A nanobody against ubiquitin-conjugating enzyme E2 Z

The surface covered by this nanobody lay across helices and adjoining loops of ubiquitin-conjugating enzyme E2 Z from Opitutae bacterium. Methionines near the start of the target chain and isoleucines farther along offered nonpolar patches, interspersed with serines, threonines and acidic side chains. All the structures and binding effects described here were predicted by computation, and none was measured.

Target sequence: MSKNAAKRIMQKDMKVIQTMDLQDMGIHIEFNEENIQQAVAMIIGPKDSVYSNGVLFFKITFPNDYPFSPPKVSYISRGSNRIHPNLYTGYAKDNYLGKVCLSILGTWSGPSWTTIMDVSSVLISIQSLLDNNPLDHEPGFSGKITPTHTSYKKVVEYEKYKTLIIKNIFDIPEEFMCFKGLIEEHYDKCKHEISDSLKDKKNINVTTSVYRINSTLNYEYICNKLKI

Starting nanobody sequence: QVQLQESGGGLVQAGGSLRLSCAASGSIFSKSIVGWYRQAPGKQRELVAVIYREFTSYADSVKGRFTISRDNAKNTVYLQMDSLRPEDTAVYYCNALVLDQDVPQYWGQGTQVTVSS

Co-folded model of the target and the binder:
Amino acid sequence: MSKNAAKRIMQKDMKVIQTMDLQDMGIHIEFNEENIQQAVAMIIGPKDSVYSNGVLFFKITFPNDYPFSPPKVSYISRGSNRIHPNLYTGYAKDNYLGKVCLSILGTWSGPSWTTIMDVSSVLISIQSLLDNNPLDHEPGFSGKITPTHTSYKKVVEYEKYKTLIIKNIFDIPEEFMCFKGLIEEHYDKCKHEISDSLKDKKNINVTTSVYRINSTLNYEYICNKLKI
Amino acid sequence: QVQLQESGGGLVQAGGSLRLSCAASGSIFSKSIVGWYRQAPGKQRELVAVIYREFTSYADSVKGRFTISRDNAKNTVYLQMDSLRPEDTAVYYCNALVLDQDVPQYWGQGTQVTVSS
């Protein structure tokens, strides 16, 4: 069983990824050639979300007893503000590795992992959380439109430009350089949309009690970095 | 609680066609990964076809012969099976994985497909 994790990945997970056109959905995964139980993934924020055109990175580790235990997935945080209730920031000396909360990963309450699932189920589930109302995913905040929801969305939109665009497109972490060509192609297609979306953005201070955010949304800085 | 119900199975000659239906008791398919799986006696259950939004995917063994489709208004997913072969004989199951942080999963009870030579 545990000796067969690599075999399961090759026979099912890789095959599903090849036959399911995840790339058209903005989902990309690369397995480590020397150890296919290690993988990196890139997810493009959906067009109908506050994450649109942003680039998100994830690290994936498959346990030796895969598929009887789920993969371990870490979000690569490039900033100190949480951009989604289910994607934690990294902390302390490793600012990169944040927890990803999903029931099928064992990091959230609800239905557990089953052996019929594969890594495509996980990546699609993560992308589905990236919508236009991120605070709806926090317990106690679902189905509401409050000043806190609005303020947090402003923080998330700013962090999209600061971390998911500026850092992840122009300062790609070494482990994710395999995506460089895809990232360049993506930016070439969306750079004018990004520029247009920044027109009329002004610097603003935002404080929210959720996640104890006190941040300056410095859109002057964003525009200078993007040469707009 | 959502229930999935398959229908459309039966006995067919090799080269024939069948259309399977999977009806949901609730409106879940527009926000789900929906798959058809099959299990022959003594074999593991295997993925046959998947649909998610406008994207579809097929196992190599059925590509070009089977077509998955969805009607969200009727809460139904279909599997059109053409050019059937004896090795397609199996119980066919519908599966829905609802995309949320708690990711509910539903299975139908299955429908038998038997392809005679």
């Amino acid at each position: 069983m545990s000796k067969n994790a690599a075999k399961r990945i090759m026979q099912k997970d890789m095959k599903v990824i090849q036959t399911m056109d995840l790339q058209d959905m903005g989902i990309h995964i690369e397995f480590n050639e020397e150890n296919i139980q290690q993988a990196v993934a890139m997810i493009i924020g959906p067009k109908d979300s506050v994450y649109s055109n942003g680039v998100l990175f994830f690290k994936i580790t498959f346990p030796n007893d895969y598929p009887f235990s789920p993969p371990k997935v870490s979000y690569i945080s490039r900033g100190s503000n949480r951009i989604h209730p289910n994607l934690y920031t990294g902390y302390a000396k490793d600012n990169y590795l944040g927890k990803v909360c999903l029931s099928i990963l064992g990091t959230w309450s609800g239905p557990s992992w089953t052996t019929i699932m594969d890594v495509s189920s996980v990546l699609i589930s993560i992308q589905s959380l990236l919508d236009n109302n991120p605070l709806d995913h926090e317990p106690g905040f679902s189905g509401k439109i409050t000043p806190t929801h609005t303020s947090y969305k402003k923080v998330v939109e700013y962090e999209k430009y600061k971390t998911l665009i500026i850092k992840n497109i122009f300062d790609i972490p070494e482990e994710f350089m395999c995506f460089k060509g895809l990232i360049e192609e993506h930016y070439d297609k969306c750079k004018h949309e990004i520029s247009d979306s920044l027109k009329d953005k002004k610097n603003i201070n935002v404080t929210t009690s959720v996640y104890r955010i006190n941040s300056t949304l410095n859109y002057e800085y964003i525009c200078n970095k993007l040469k707009i | 609680q959502v229930q999935l119900q398959e229908s459309g199975g039966g006995l067919v000659q090799a080269g024939g066609s069948l259309r399977l239906s999977c009806a949901a008791s609730g409106s879940i398919f527009s926000k789900s990964i929906v798959g058809w799986y099959r299990q022959a006696p003594g074999k593991q259950r295997e993925l046959v076809a998947v649909i998610y939004r406008e994207f579809t995917s097929y196992a190599d063994s059925v590509k070009g012969r089977f077509t998955i489709s969805r009607d969200n208004a009727k809460n139904t997913v279909y599997l059109q099976m053409d050019s059937l072969r004896p090795e397609d004989t199996a119980v066919y199951y519908c599966n829905a994985l609802v995309l949320d942080q708690d990711v509910p999963q539903y299975w139908g009870q299955g429908t038998q497909v038997t392809v005679s030579s």

Residues were numbered sequentially along each chain, without an antibody numbering scheme. Each variant carried one or more swaps in the binder and was compared with the incumbent, the best design up to that point.

Under Q101->H, in CDR3, predicted affinity for the target went down. The glutamine had hydrogen-bonded to target N86 and the backbone of H137, rested against W108, and paired its own backbone with that of S103. Histidine may have been unable to reproduce this polar network, but the variant could not be placed reliably, so the explanation remained tentative. Q101 stayed.

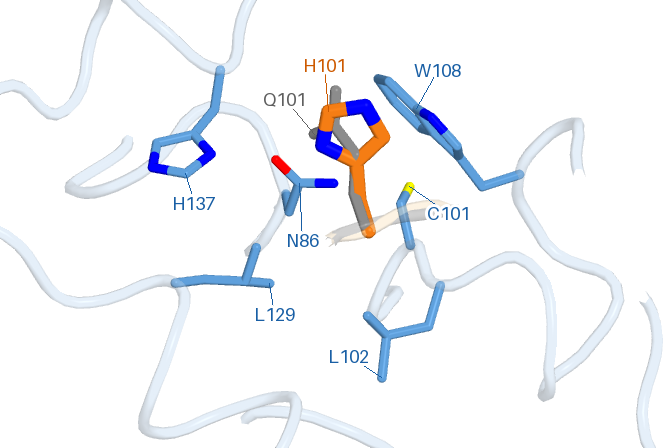
Q101->H is shown near target N86, W108 and H137, with the old side chain gray, the new one orange and target residues blue. Here and below, any dashes link polar atoms that lie close in one sampled model; a bond that most other predictions lack is treated as absent in the text.

The modelled interaction between the target and the variant with F55->H and T56->H, both in CDR2, benefited greatly. F55 had lain against target D24 and M25. H55 kept those neighbours, reached D21, and hydrogen-bonded to D24 and the backbone of M20, while position 56 gave up a faint contact with target T19. Elsewhere, binder L47 settled against target T19 and M20, and binder L97 against S121, although binder Y37 and S57 lost their contacts with I116 and T19, respectively. A polar ring plausibly suited this acidic patch better than phenylalanine, but neither swap was tested alone. Both entered the incumbent.

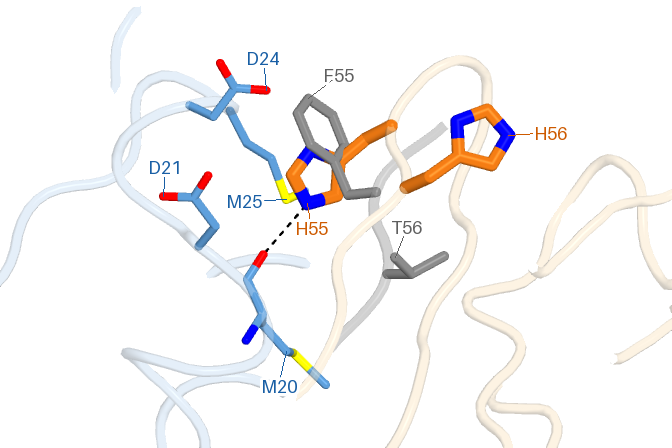
F55->H and T56->H are shown with target M20, D21, D24 and M25.

Carrying D102->N in CDR3, the nanobody was predicted to bind about as well as the incumbent. The aspartate had only grazed target S103 and the loop from W108 to P111. Asparagine hydrogen-bonded through its backbone to S103 and also bonded to the backbone of S109. Such bonds may do little more than replace bonds to water, and D102 was retained.

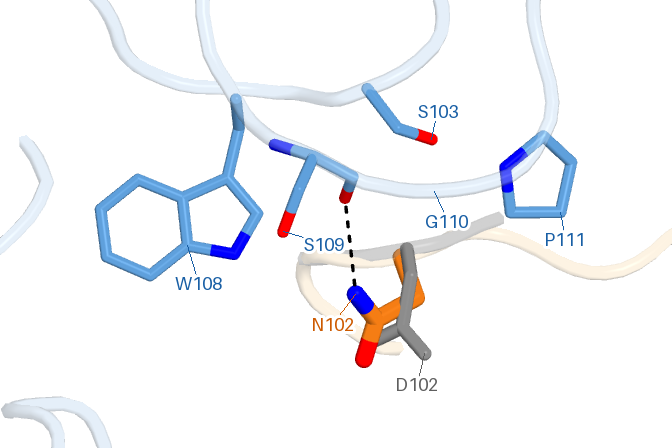
D102->N is shown beside target S103 and the loop from W108 to P111.

The CDR1 variant I33->L was classed by the computation as affinity-enhancing. Isoleucine had contacted target I124, whereas leucine reached both I124 and M20. Moving the branch point outward apparently let a side chain of the same size bridge these nonpolar residues. Although binder S57 lost a hydrogen bond to the M20 backbone in this model, the variant became the incumbent.

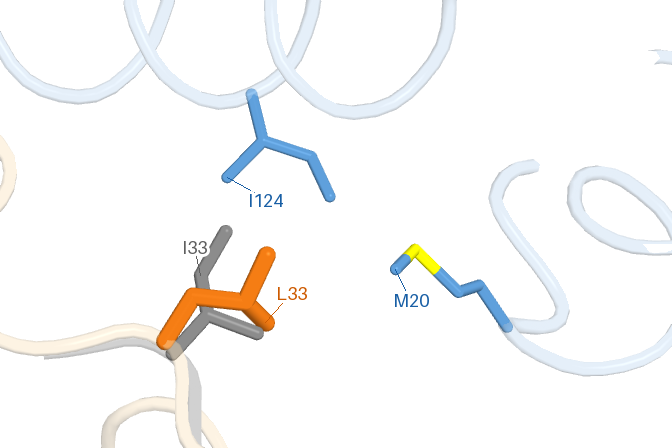
I33->L is shown with target M20 and I124.

Predicted affinity for the D100->G variant went up. Both residues at this CDR3 position merely brushed target L102, S128 and L129, so the contacts did not explain the gain. Glycine may have eased the turn of the loop, or removed a charge poorly placed near the leucines. G100 was carried forward.

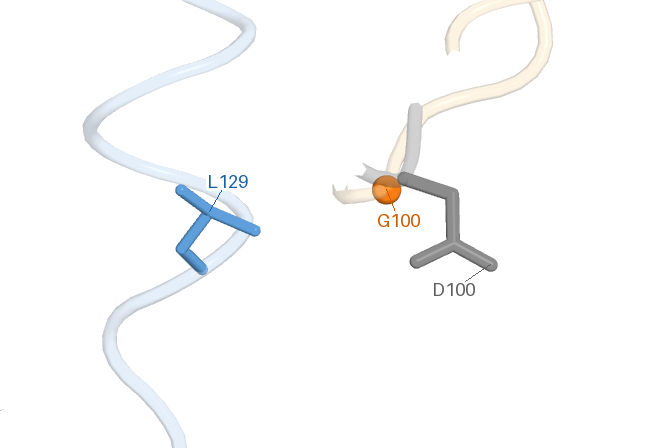
D100->G is shown near target L129.

Under Y58->W, in CDR2, computed affinity for the target fell. Tyrosine and tryptophan each made only marginal contact with target T19, leaving no clear structural reason for the loss. The larger ring found nothing more to hold, and Y58 remained.

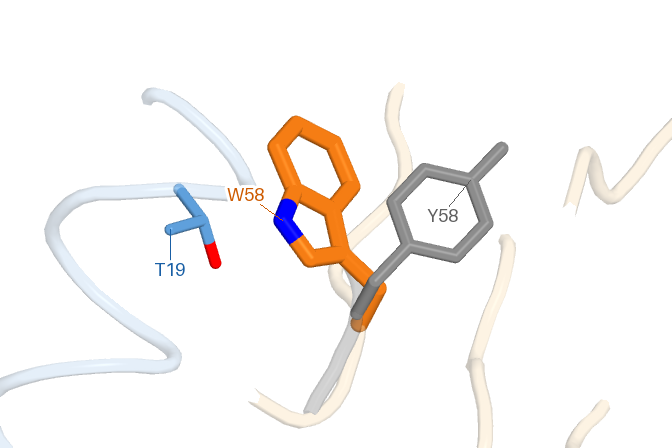
Y58->W is shown near target T19, with the old binder superimposed on the new pose.

The predicted interaction between the target and the CDR2 variant with V50->M and R53->L suffered severely. Valine had sat against target M20, but the longer methionine only skimmed V16 and M20. Leucine could not replace the salt bridge from R53 to target D48. The binder also shifted, separating its L33 from target M20 and I124 and its L47 from T19. The damage could not be apportioned between the swaps, and both were discarded.

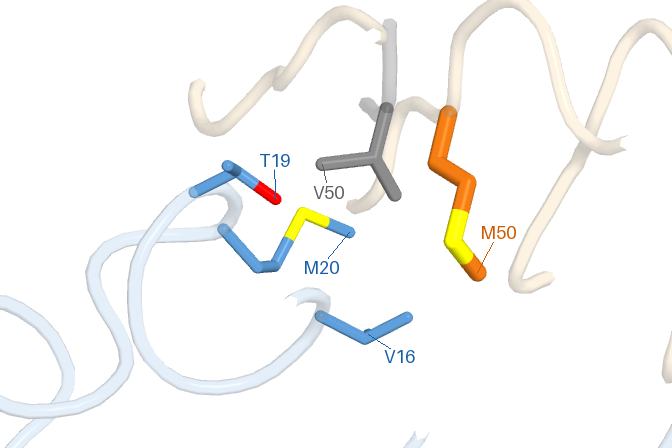
V50->M is shown with target V16, T19 and M20.

With L97->D in CDR3, the nanobody was expected to be a far weaker binder than the incumbent. Leucine had covered target S121, which the shorter aspartate scarcely reached, and binder Q105 lost its hydrogen bond to target T114. Placing a carboxylate against this helix probably carried a cost in shed water as well as in lost packing. L97 was kept.

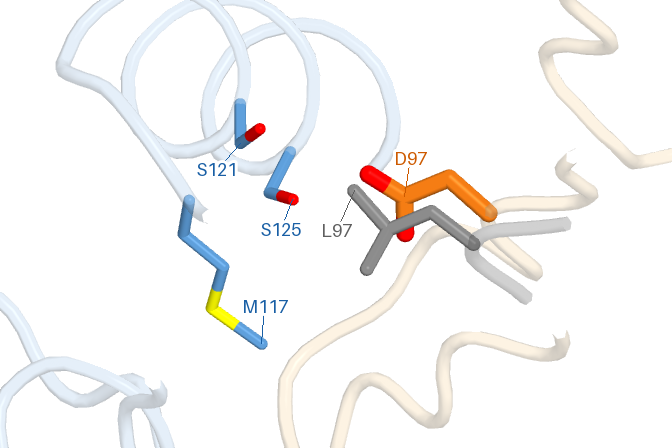
L97->D is shown with target M117, S121 and S125.

The variant combining S57->L in CDR2 with Q105->Y in CDR3 was predicted to be strongly affinity-lowering. In the incumbent, S57 hydrogen-bonded to the backbones of target T19 and M20, whereas leucine simply leaned on those residues. Q105 had bonded to target T114 and touched M117, while tyrosine spread over P111, T114 and M117 and bonded to the backbone of S112. Meanwhile, binder L47 lost contact with T19 and M20, and binder H55 lost its bond to the M20 backbone. The added bulk seemed to disturb more than it supplied, though either swap could have been responsible. Neither was adopted.

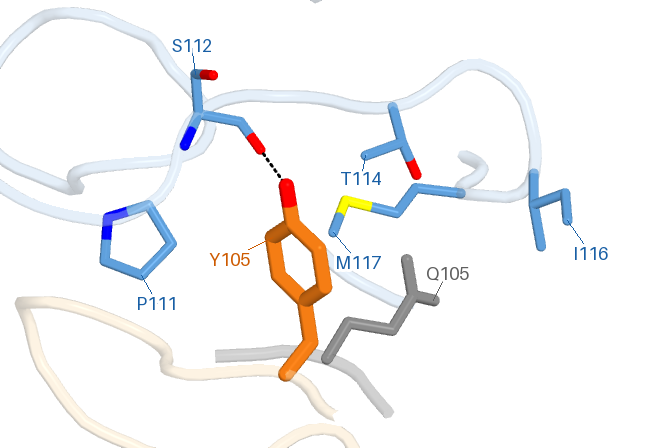
Q105->Y is shown with target P111, S112, T114, I116 and M117.

Predicted affinity for the CDR2 variant R53->Y dropped sharply. Arginine had paired with target D48, while tyrosine found no lasting partner. Binder H55 also lost its contact with target D21 and its hydrogen bond to D24, and binder L47 left T19. A regained contact between binder Y37 and target I116 did not compensate. The salt bridge therefore appeared to help seat CDR2, and R53 stayed.

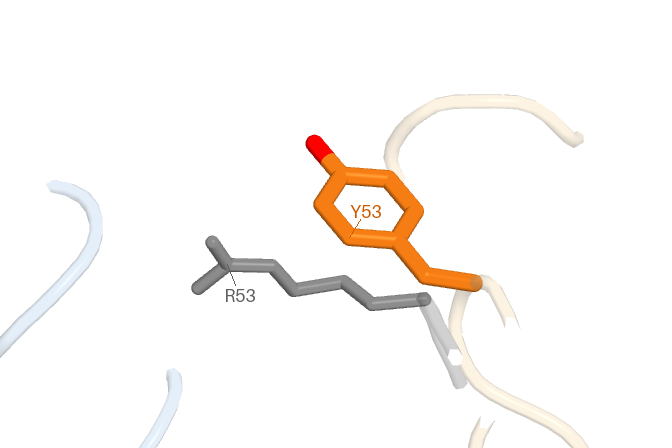
R53->Y is shown with the old binder superimposed on the new pose and no target residue near enough to draw.

Under Y58->H, modelled affinity for the target declined. The tyrosine's light touch on target T19 disappeared, a change too small to explain the result convincingly. Since a larger and a smaller ring had both fared worse, tyrosine may have supported the binder's own structure around CDR2. The incumbent was unchanged.

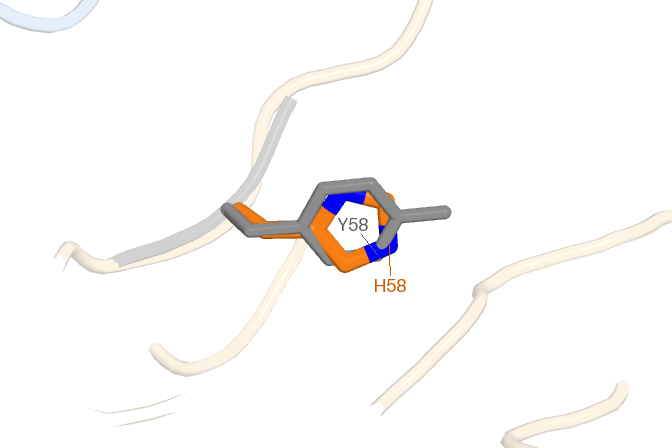
Y58->H is shown with the old binder overlaid on the new pose and no target residue within drawing range.

The computed interaction between the target and the L33->S variant suffered greatly. Leucine had spanned target M20 and I124, but the small, polar serine held neither. Binder L47 also parted from M20 and binder Q101 no longer rested against target H137, although binder D102 gained a hydrogen bond to W108. The order of leucine, then isoleucine, then serine suggested that this CDR1 site rewarded nonpolar reach. L33 was retained.

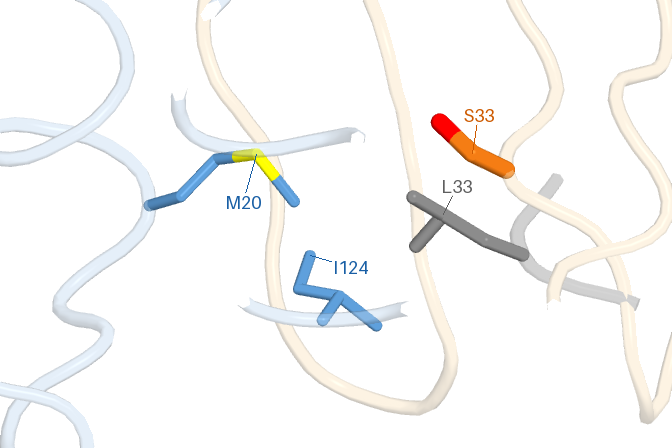
L33->S is shown with target M20 and I124.

Carrying V50->T and S57->R in CDR2, the nanobody was predicted to bind more weakly than the incumbent. Threonine, similar to valine in shape but polar, kept little of the contact with target M20. Arginine retained the serine's bond to the M20 backbone but not that to T19, lay along M20 and D21, and formed a salt bridge with target D24. Binder L47 lost T19 and M20, and binder H55 lost its bond to M20. The same losses had accompanied leucine at 57, hinting that bulk there crowded its neighbours, although neither variant isolated that position. Both swaps were dropped.

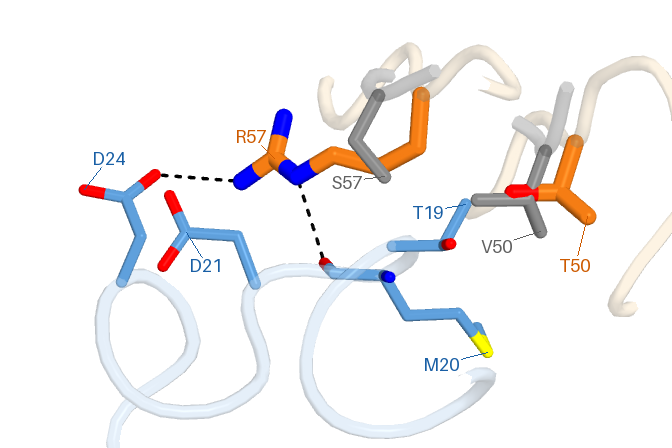
S57->R and V50->T are shown with target T19, M20, D21 and D24.

Variant H56->I was classed in the predictions as affinity-preserving. Neither side chain at this CDR2 position made a persistent contact with the target. This tolerance suggested, without proving, that the earlier paired histidine swaps owed their benefit mainly to position 55. The incumbent kept H56.

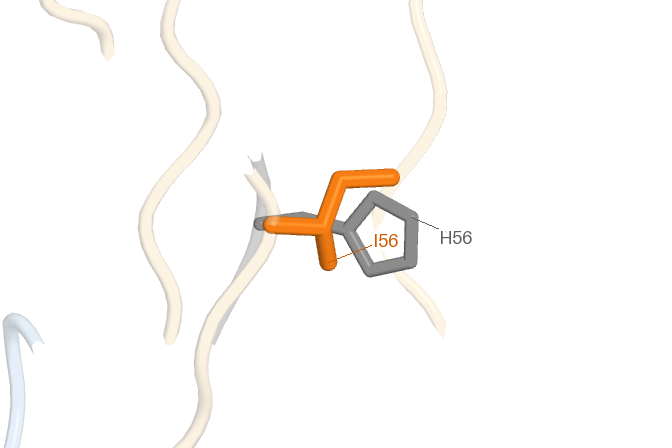
H56->I is shown with no target residue close enough to draw.

Predicted affinity for the R53->E variant went down. Reversing this CDR2 charge abolished the salt bridge with target D48, while binder L33 lost I124 and binder L47 lost T19 and M20. Binder S57, however, gained packing and a hydrogen bond with target T19, and binder D60 formed a salt bridge with target K15. Those gains may explain why glutamate cost less than tyrosine had. R53 remained.

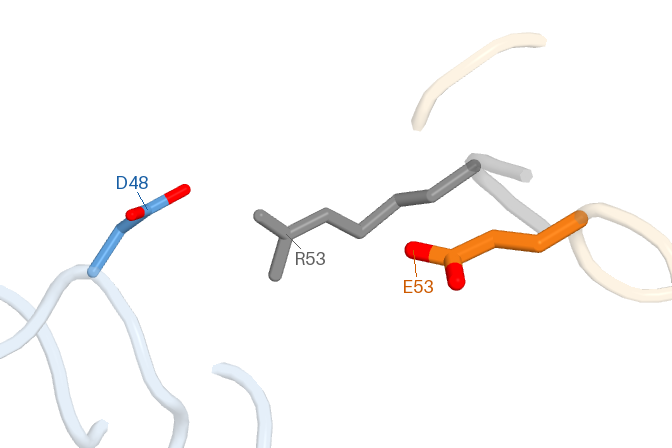
R53->E is shown with target D48.

The best design overall carried I33->L, F55->H, T56->H and D100->G. It was predicted to bind far better than the starting nanobody, and its interface was modelled with confidence.

Final nanobody sequence: QVQLQESGGGLVQAGGSLRLSCAASGSIFSKSLVGWYRQAPGKQRELVAVIYREHHSYADSVKGRFTISRDNAKNTVYLQMDSLRPEDTAVYYCNALVLGQDVPQYWGQGTQVTVSS

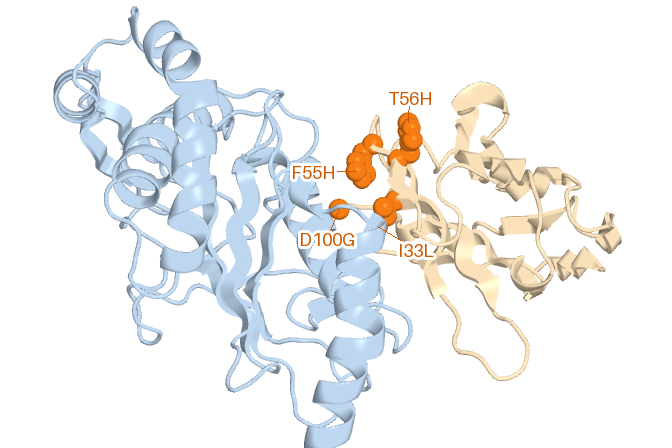
The whole final complex is shown with the target pale blue, the binder pale orange and the side chains that differ from the start as orange spheres.

Taken together, the predictions favoured a nonpolar centre over target M20, M25 and I124, supplied by binder L33, L47, V50, Y52 and L99, with L97 covering target S121. Of these positions, only 33 and 97 were varied alone, and leucine was preferred at both. Around that centre they favoured well-matched polar residues in the binder: arginine at 53 for target D48, glutamine at 101 for target N86 and H137, and, on the evidence of paired swaps, histidine at 55 for target D24, a small serine at 57 for the backbone of T19 and M20, and glutamine at 105 for T114. Glycine at 100 and tyrosine at 58 were preferred despite making little contact, while positions 56 and 102 tolerated the swaps tried. The changes the predictions disfavoured were small polar or charged residues in place of the leucines, loss of the arginine at 53, and, less certainly, bulkier side chains that gained contacts at their neighbours' expense.